# Side-chain substitutions in a minibinder against Fic

The target is the filamentation induced by cAMP protein Fic from Desulfitobacteriaceae.

Target sequence: MSKIRSILDQQYPHFDHEKYPTVYEKAAMLWYFLTKNHCFVDGNKRVGFYAASILLKINGYSDNVDDDEAYAKAIQISCSQLTGKALDTYILELSHWLKERFPK

Starting binder: MSLAERIAEQLVAEDEDPNGRFYRPNAPKDEDGDGGPPDSPEVRAANRKLLKELAEVIARLAQQ

Modelled complex:
Amino acid sequence: MSKIRSILDQQYPHFDHEKYPTVYEKAAMLWYFLTKNHCFVDGNKRVGFYAASILLKINGYSDNVDDDEAYAKAIQISCSQLTGKALDTYILELSHWLKERFPK
Amino acid sequence: MSLAERIAEQLVAEDEDPNGRFYRPNAPKDEDGDGGPPDSPEVRAANRKLLKELAEVIARLAQQ
């Protein structure tokens, strides 16, 4: 069984999508959890970001993120140890970070 | 081609780009496999399988 599907299915129960109602929040959550769960052989930070970027791009937004800034943010995520309300706050802030860099 | 298949093609293209955004040629790869030189063909093949599965998740999220 794929680790990606198993981990993400646990974190996205059928009716839990309302926790992350905007596409920016979904993208931020996807980036965060892919980075933290080490599902890939290599490139876990980059794949987390690519997933977020592609989700936003297929929803009509343009990726204007600076490469060094994206890498630095990915490192911040990788080093984080957040749970509960602190994690919820961080994901919301990450969604705002994305919104500022993915205009229509 | 399905939405998931289009997403998978984009994910693979980004992951396999030797000039990719997280490429850091003057540093070793970190413990997550980021930075450093391009991945071997074997690593790229293993990632492709997982990226196709990820593409299905992204397609589902996009439809919510």
């Amino acid at each position: 069984m794929s680790k990606i599907r198993s981990i993400l299915d646990q974190q996205y129960p059928h009716f839990d999508h309302e926790k992350y109602p905007t596409v920016y929040e979904k993208a931020a959550m996807l980036w965060y959890f892919l980075t933290k769960n080490h599902c890939f052989v290599d490139g876990n930070k980059r794949v987390g970001f690519y997933a977020a970027s592609i989700l936003l791009k297929i929803n009509g937004y343009s990726d204007n993120v600076d490469d060094d800034e994206a890498y630095a943010k990915a490192i911040q995520i990788s080093c984080s140890q957040l749970t509960g309300k602190a994690l919820d706050t961080y994901i919301l802030e990450l969604s705002h970070w994305l919104k500022e860099r993915f205009p229509k | 081609m399905s939405l998931a298949e289009r997403i998978a093609e984009q994910l693979v293209a980004e992951d396999e780009d030797p000039n990719g955004r997280f490429y850091r040629p003057n540093a070793p790869k970190d413990e997550d496999g980021d930075g450093g030189p391009p991945d071997s063909p074997e690593v790229r093949a293993a990632n492709r399988k997982l990226l196709k599965e990820l593409a299905e998740v992204i397609a589902r999220l996009a439809q919510q």

All structures and outcomes here come from computational prediction, and none has been measured in a laboratory.

## Trial 1: leucine 11 to aspartate, phenylalanine 22 to methionine, arginine 24 to tyrosine, leucine 51 to lysine

This variant ranks lower than the starting binder, which remains the reference. On the binder's helices, Asp11 and Lys51 bring charge against the target's Ile54, Phe40 and Val47, probably an unfavorable burial. In its loop, Met22 loses target Lys45 and Ala74, and Tyr24 reduces a salt bridge with target Asp68 to a hydrogen bond.

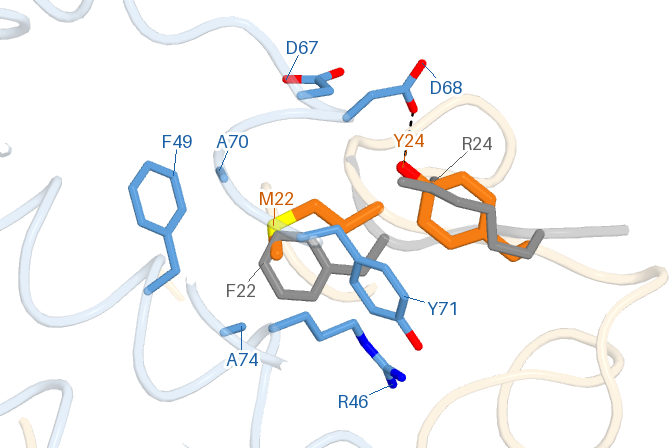
Phenylalanine 22 to methionine and arginine 24 to tyrosine near target Phe49, Asp68 and Tyr71, with old side chains gray, new ones orange and target residues blue. In every panel, a dashed line is a polar contact in that particular model; the discussion ignores those that don't recur across predictions.

## Trial 2: glutamate 31 to alanine, leucine 61 to histidine

The ranking is about level, and the reference stays. Loop residue Glu31 has no steady partner to lose. On the second helix, His61 trades the target's Lys26 and Leu55 for Phe15 and Asp16, which suggests an adaptable position.

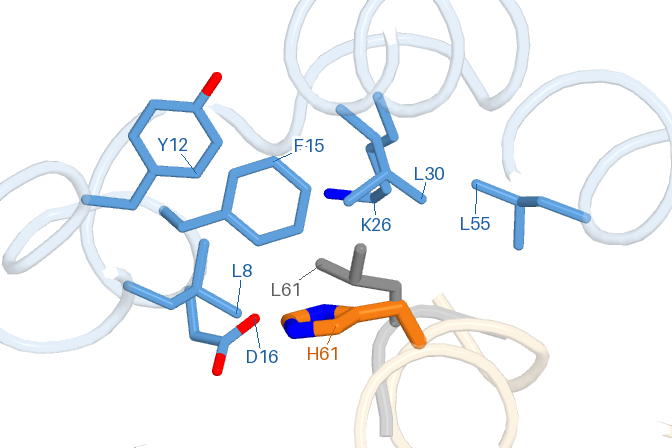
Leucine 61 to histidine near target Phe15, Asp16, Lys26 and Leu55.

## Trial 3: isoleucine 7 to lysine, leucine 11 to phenylalanine, glutamate 14 to isoleucine, arginine 21 to alanine

Predicted to bind worse, this set is dropped. Lys7, on the first helix, loses the target's Ile54, and Ala21, in the loop, gives up target Phe49 and the salt bridges to Asp63 and Asp67. Binder Asp34 also loses its bridge to target Arg46. New contacts from Phe11 to target Ala51 and from Ala21 to Tyr50 apparently cannot compensate.

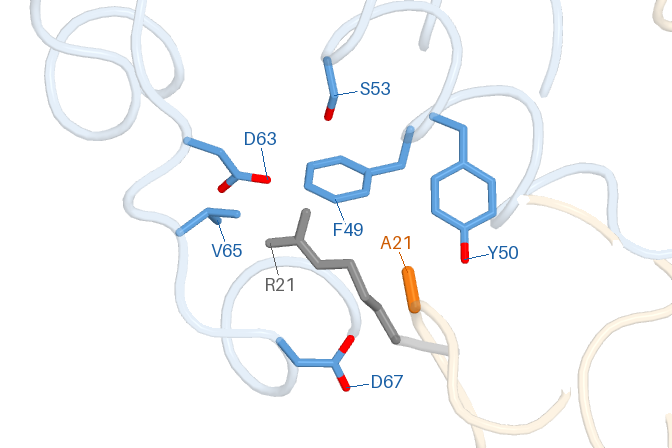
Arginine 21 to alanine near target Phe49, Tyr50, Asp63 and Asp67.

## Trial 4: asparagine 47 to arginine, leucine 50 to tryptophan

Predicted binding changes little, so the reference stands. On the second helix, Arg47 exchanges hydrogen bonds to the target's backbone for a salt bridge with Asp42, but approaches the like charge of Arg46. Trp50 extends from target Phe40 to Lys3 and Ile4. Gains and losses may cancel.

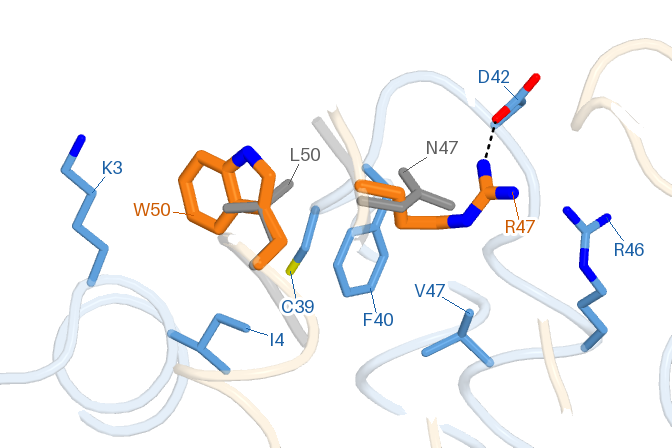
Asparagine 47 to arginine and leucine 50 to tryptophan near target Ile4, Phe40 and Asp42.

## Trial 5: arginine 21 to aspartate, aspartate 30 to glycine, leucine 51 to valine, glutamine 64 to arginine

The expected result is a weaker binder, which is set aside. Asp21 puts negative charge beside the target's Asp67, Gly30 forfeits a salt bridge to target Lys45, and the short Val51 only grazes target Phe40. Any of these could outweigh the new bridge from Arg64 to target Glu18.

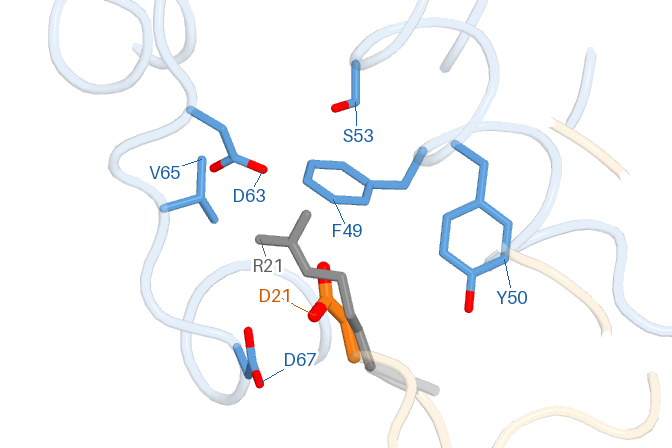
Arginine 21 to aspartate near target Phe49, Asp63 and Asp67.

## Trial 6: phenylalanine 22 to methionine, leucine 61 to alanine

This pair ranks alongside the reference and is not adopted. Met22 covers less than the ring but still meets the target's Arg46, Ala70 and Tyr71, while Ala61 keeps target Leu55. Methionine 22 alone therefore seems unlikely to explain trial 1.

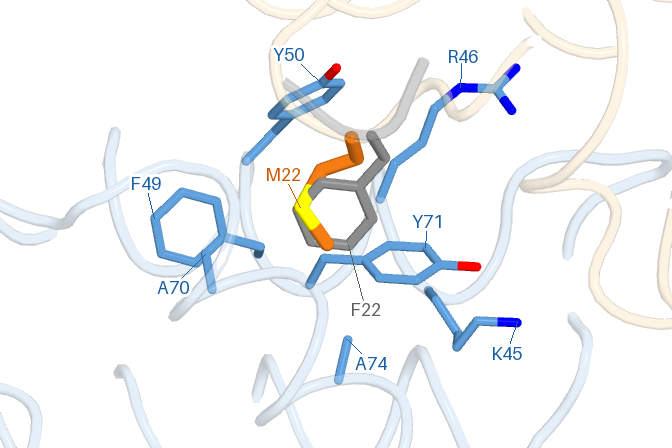
Phenylalanine 22 to methionine near target Arg46, Ala70 and Tyr71.

## Trial 7: isoleucine 7 to tryptophan, aspartate 34 to glutamate, leucine 51 to methionine, glutamate 53 to asparagine

The design ranks lower and is discarded. Trp7 and Met51 retain their partners, while Asn53 loses a hydrogen bond to the target's Ser2. In the loop, Asp34 bonds to the backbone of target Asn44, Lys45 and Arg46 and pairs with both basic side chains. Glu34 keeps only the bonds to Arg46, suggesting that length matters as well as charge.

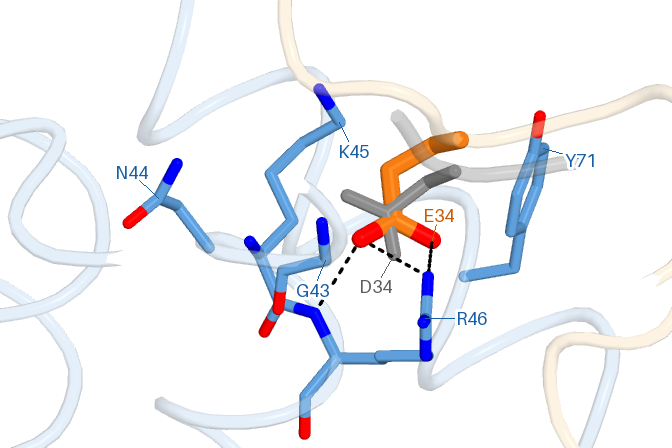
Aspartate 34 to glutamate beside target Asn44, Lys45 and Arg46.

## Trial 8: leucine 11 to tryptophan, aspartate 32 to glutamate

Binding is predicted to be worse, and neither substitution is kept. Glu32 preserves the salt bridge to the target's Lys45 but loses a backbone hydrogen bond with Asn44. Trp11 reaches target Val47, while binder Leu51 loses target Phe40. Either larger residue may disturb the fit.

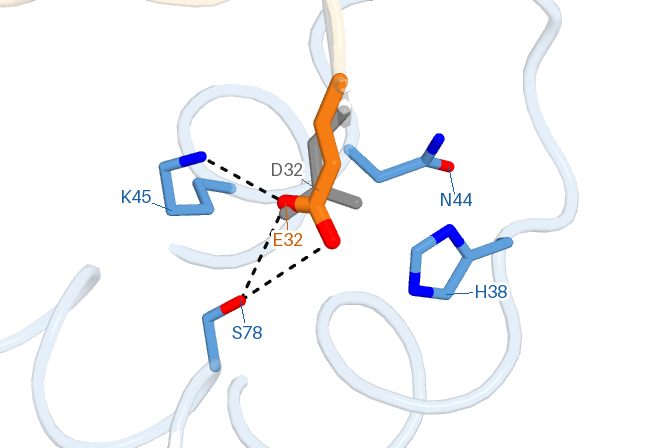
Aspartate 32 to glutamate near target His38, Asn44, Lys45 and Ser78.

## Trial 9: aspartate 32 to asparagine, glycine 33 to aspartate, leucine 54 to phenylalanine, leucine 61 to glutamine

The reference holds, since this variant ranks lower. Neutral Asn32 loses its hydrogen bonds and salt bridge. Asp33 takes over the pairing with the target's Lys45 but lies near the like-charged Asp42. On the second helix, Phe54 gains target Leu30 at the expense of Phe40 and Ala51, perhaps fitting that hydrophobic patch less well.

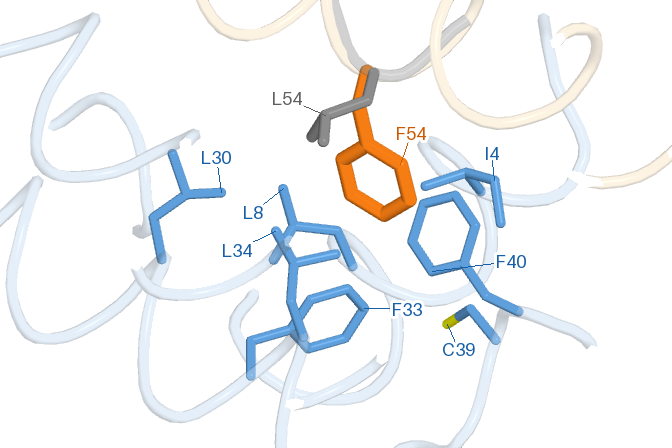
Leucine 54 to phenylalanine among target Ile4, Leu30, Leu34 and Phe40.

## Trial 10: aspartate 34 to tryptophan, leucine 54 to phenylalanine

Expected to be a weaker binder, this design goes no further. Trp34 reaches the target's Tyr71 and Ala74 but cannot reproduce the carboxylate's bonds to Lys45 and Arg46. Phe54 again loses target Phe40 and Ala51, so the cost could lie at either site.

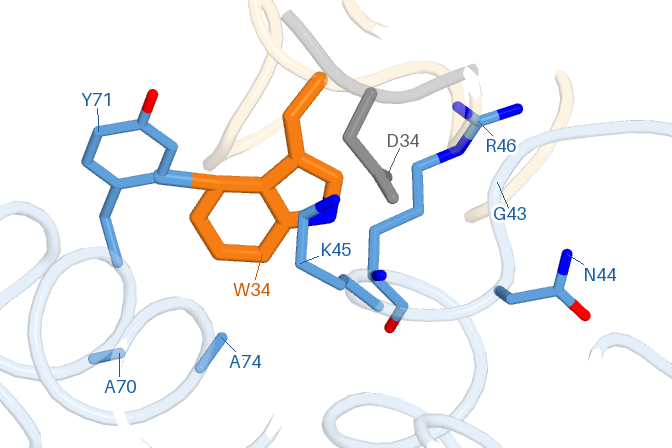
Aspartate 34 to tryptophan near target Lys45, Arg46, Tyr71 and Ala74.

## Trial 11: arginine 24 to methionine, leucine 51 to phenylalanine

No clear change in rank follows, and the reference is retained. Met24 stays against the target's Tyr71 but gives up the salt bridge to Asp68. Phe51 meets target Phe40 and Val47 as leucine does. Both may be neutral, or one may mask the other.

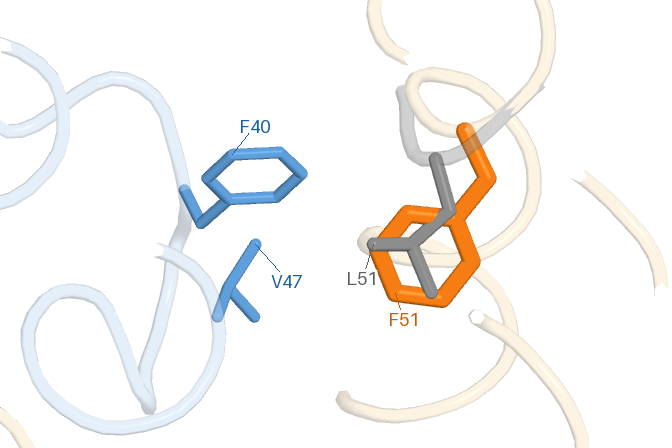
Leucine 51 to phenylalanine beside target Phe40 and Val47.

## Trial 12: aspartate 39 to alanine, leucine 51 to phenylalanine

This pair is predicted to bind better and becomes the reference. Ala39, in the loop, surrenders a salt bridge to the target's Arg46 but removes a negative charge near Asp42. Phe51 again rests against target Phe40 and Val47. Relief of repulsion is a plausible cause, although the ring may contribute a benefit hidden in trial 11.

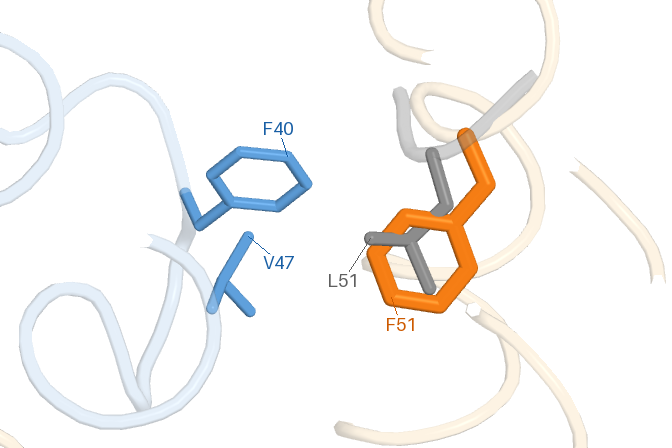
Leucine 51 to phenylalanine beside target Phe40 and Val47.

## Trial 13: leucine 11 to valine, alanine 46 to valine, leucine 54 to asparagine, glutamate 56 to lysine

The variant ranks far lower than the new reference and is dropped. Polar Asn54 loses the target's Leu34 and Phe40, and Lys56 breaks a salt bridge with target Arg5. Val11 gains neighbors and Val46 keeps target Val41, so the losses at 54 and 56 are the likelier causes.

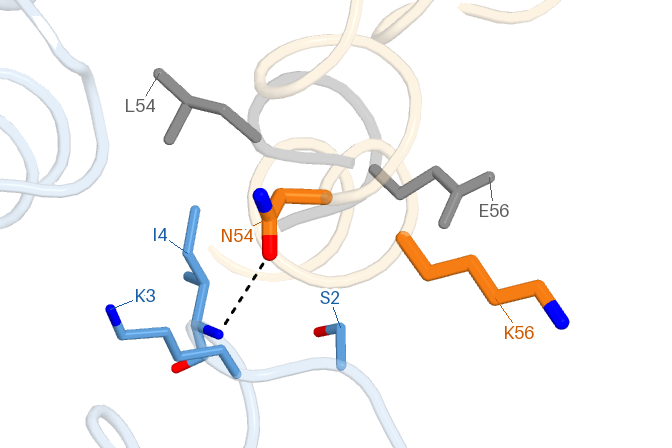
Leucine 54 to asparagine and glutamate 56 to lysine near target Ser2, Lys3 and Ile4, with the old binder laid onto the new pose.

## Trial 14: glutamine 10 to valine, aspartate 34 to tyrosine, leucine 50 to methionine, leucine 61 to phenylalanine

A much weaker binder is expected, leaving the reference in place. Val10, Met50 and Phe61 all maintain hydrophobic contacts. Tyr34 loses the target's Gly43 and the salt bridge to Arg46, turning toward Tyr71, which binder Phe22 no longer touches. Position 34 is again a suspect, though it is not tested alone.

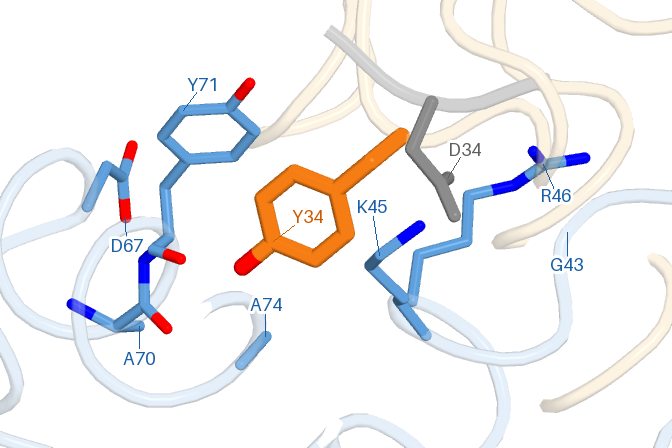
Aspartate 34 to tyrosine near target Gly43, Arg46 and Tyr71.

## Trial 15: aspartate 32 to asparagine, alanine 46 to methionine, leucine 50 to valine, isoleucine 58 to phenylalanine

These substitutions are predicted to bind far worse and are not carried forward. Met46, Val50 and Phe58 keep their partners on the target. Asn32 gains a hydrogen bond to target His38 but loses those to Asn44 and Lys45, along with the salt bridge. The missing charge may be the main cost.

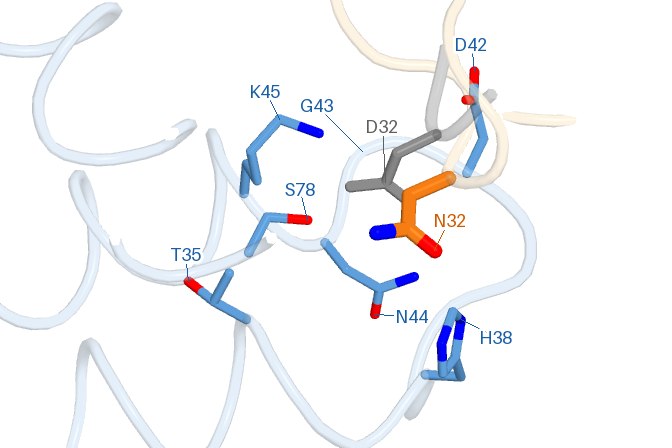
Aspartate 32 to asparagine near target His38, Gly43, Asn44 and Lys45.

## Trial 16: glutamate 14 to methionine, arginine 21 to methionine

The pair ranks about even with the reference, which continues. Met14 trades a salt bridge to the target's Lys57 for contact with Ile54. Met21 loses the bridges to target Asp63 and Asp67 but lies against Phe49 and Val65. Nonpolar contact appears able to replace these charge pairs.

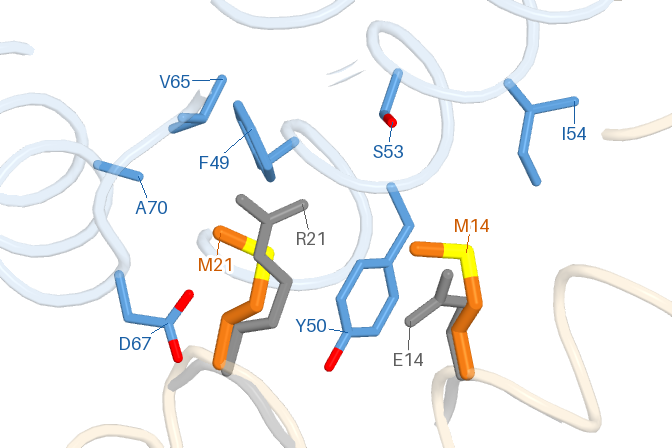
Arginine 21 to methionine and glutamate 14 to methionine near target Phe49, Tyr50, Ile54 and Val65.

## Trial 17: glutamate 14 to methionine, arginine 21 to isoleucine, tyrosine 23 to phenylalanine, alanine 46 to glutamate

This design ranks higher and becomes the reference. Met14 and Ile21 both meet the target's Tyr50, which also gains a hydrogen bond from binder Asp15. Phe23 remains against target Arg46 without its hydrogen bond, and Glu46 keeps target Val41. Better coverage of Tyr50 may explain the gain. Met14 gives no improvement in trial 16, which points toward the other substitutions without singling one out.

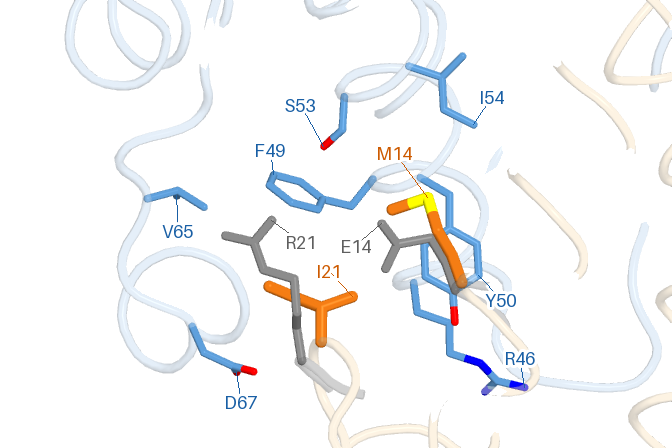
Arginine 21 to isoleucine and glutamate 14 to methionine near target Phe49, Tyr50, Ile54 and Asp67.

## What the target asks of a binder

The best design combines the substitutions of trials 12 and 17. It ranks far higher than the start, with a confidently predicted interface.

Final binder: MSLAERIAEQLVAMDEDPNGIFFRPNAPKDEDGDGGPPASPEVRAENRKLFKELAEVIARLAQQ

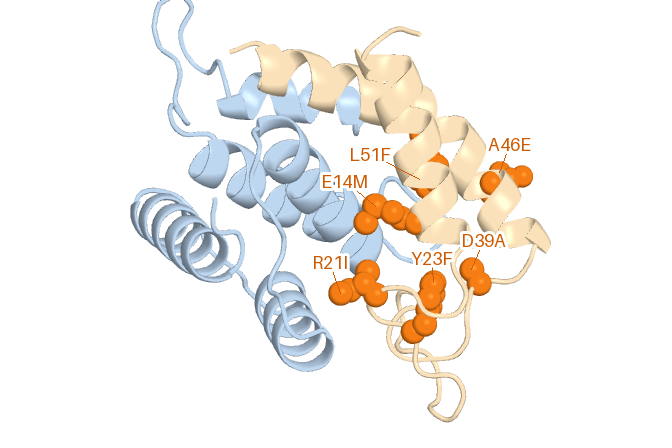
The final complex, with the target pale blue, the binder pale orange and side chains that differ from the start as orange spheres.

The predictions favor short, acidic side chains at binder positions 32 and 34, facing the target's Gly43 to Arg46. Every variant that replaces either aspartate ranks lower, even with glutamate, though always in company with other substitutions.

On either side, they favor hydrophobic coverage. Binder Leu11, Met14 and Ile21 gather around the target's Tyr50, and Phe22 lies against target Phe49 and Tyr71. On the second helix, Leu50, Phe51 and Leu54 cover target Phe40. Every replacement of Leu11 or Leu54 belongs to a lower-ranked design, whereas position 61 tolerates alanine or histidine.

The predictions argue against extra negative charge near the target's Asp42 or Asp67, and against charged, polar or undersized residues at binder positions 11, 51 and 54. Salt bridges differ in apparent value: those from binder positions 14, 21 and 39 are absent from the best design, while those from 32 and 34 remain.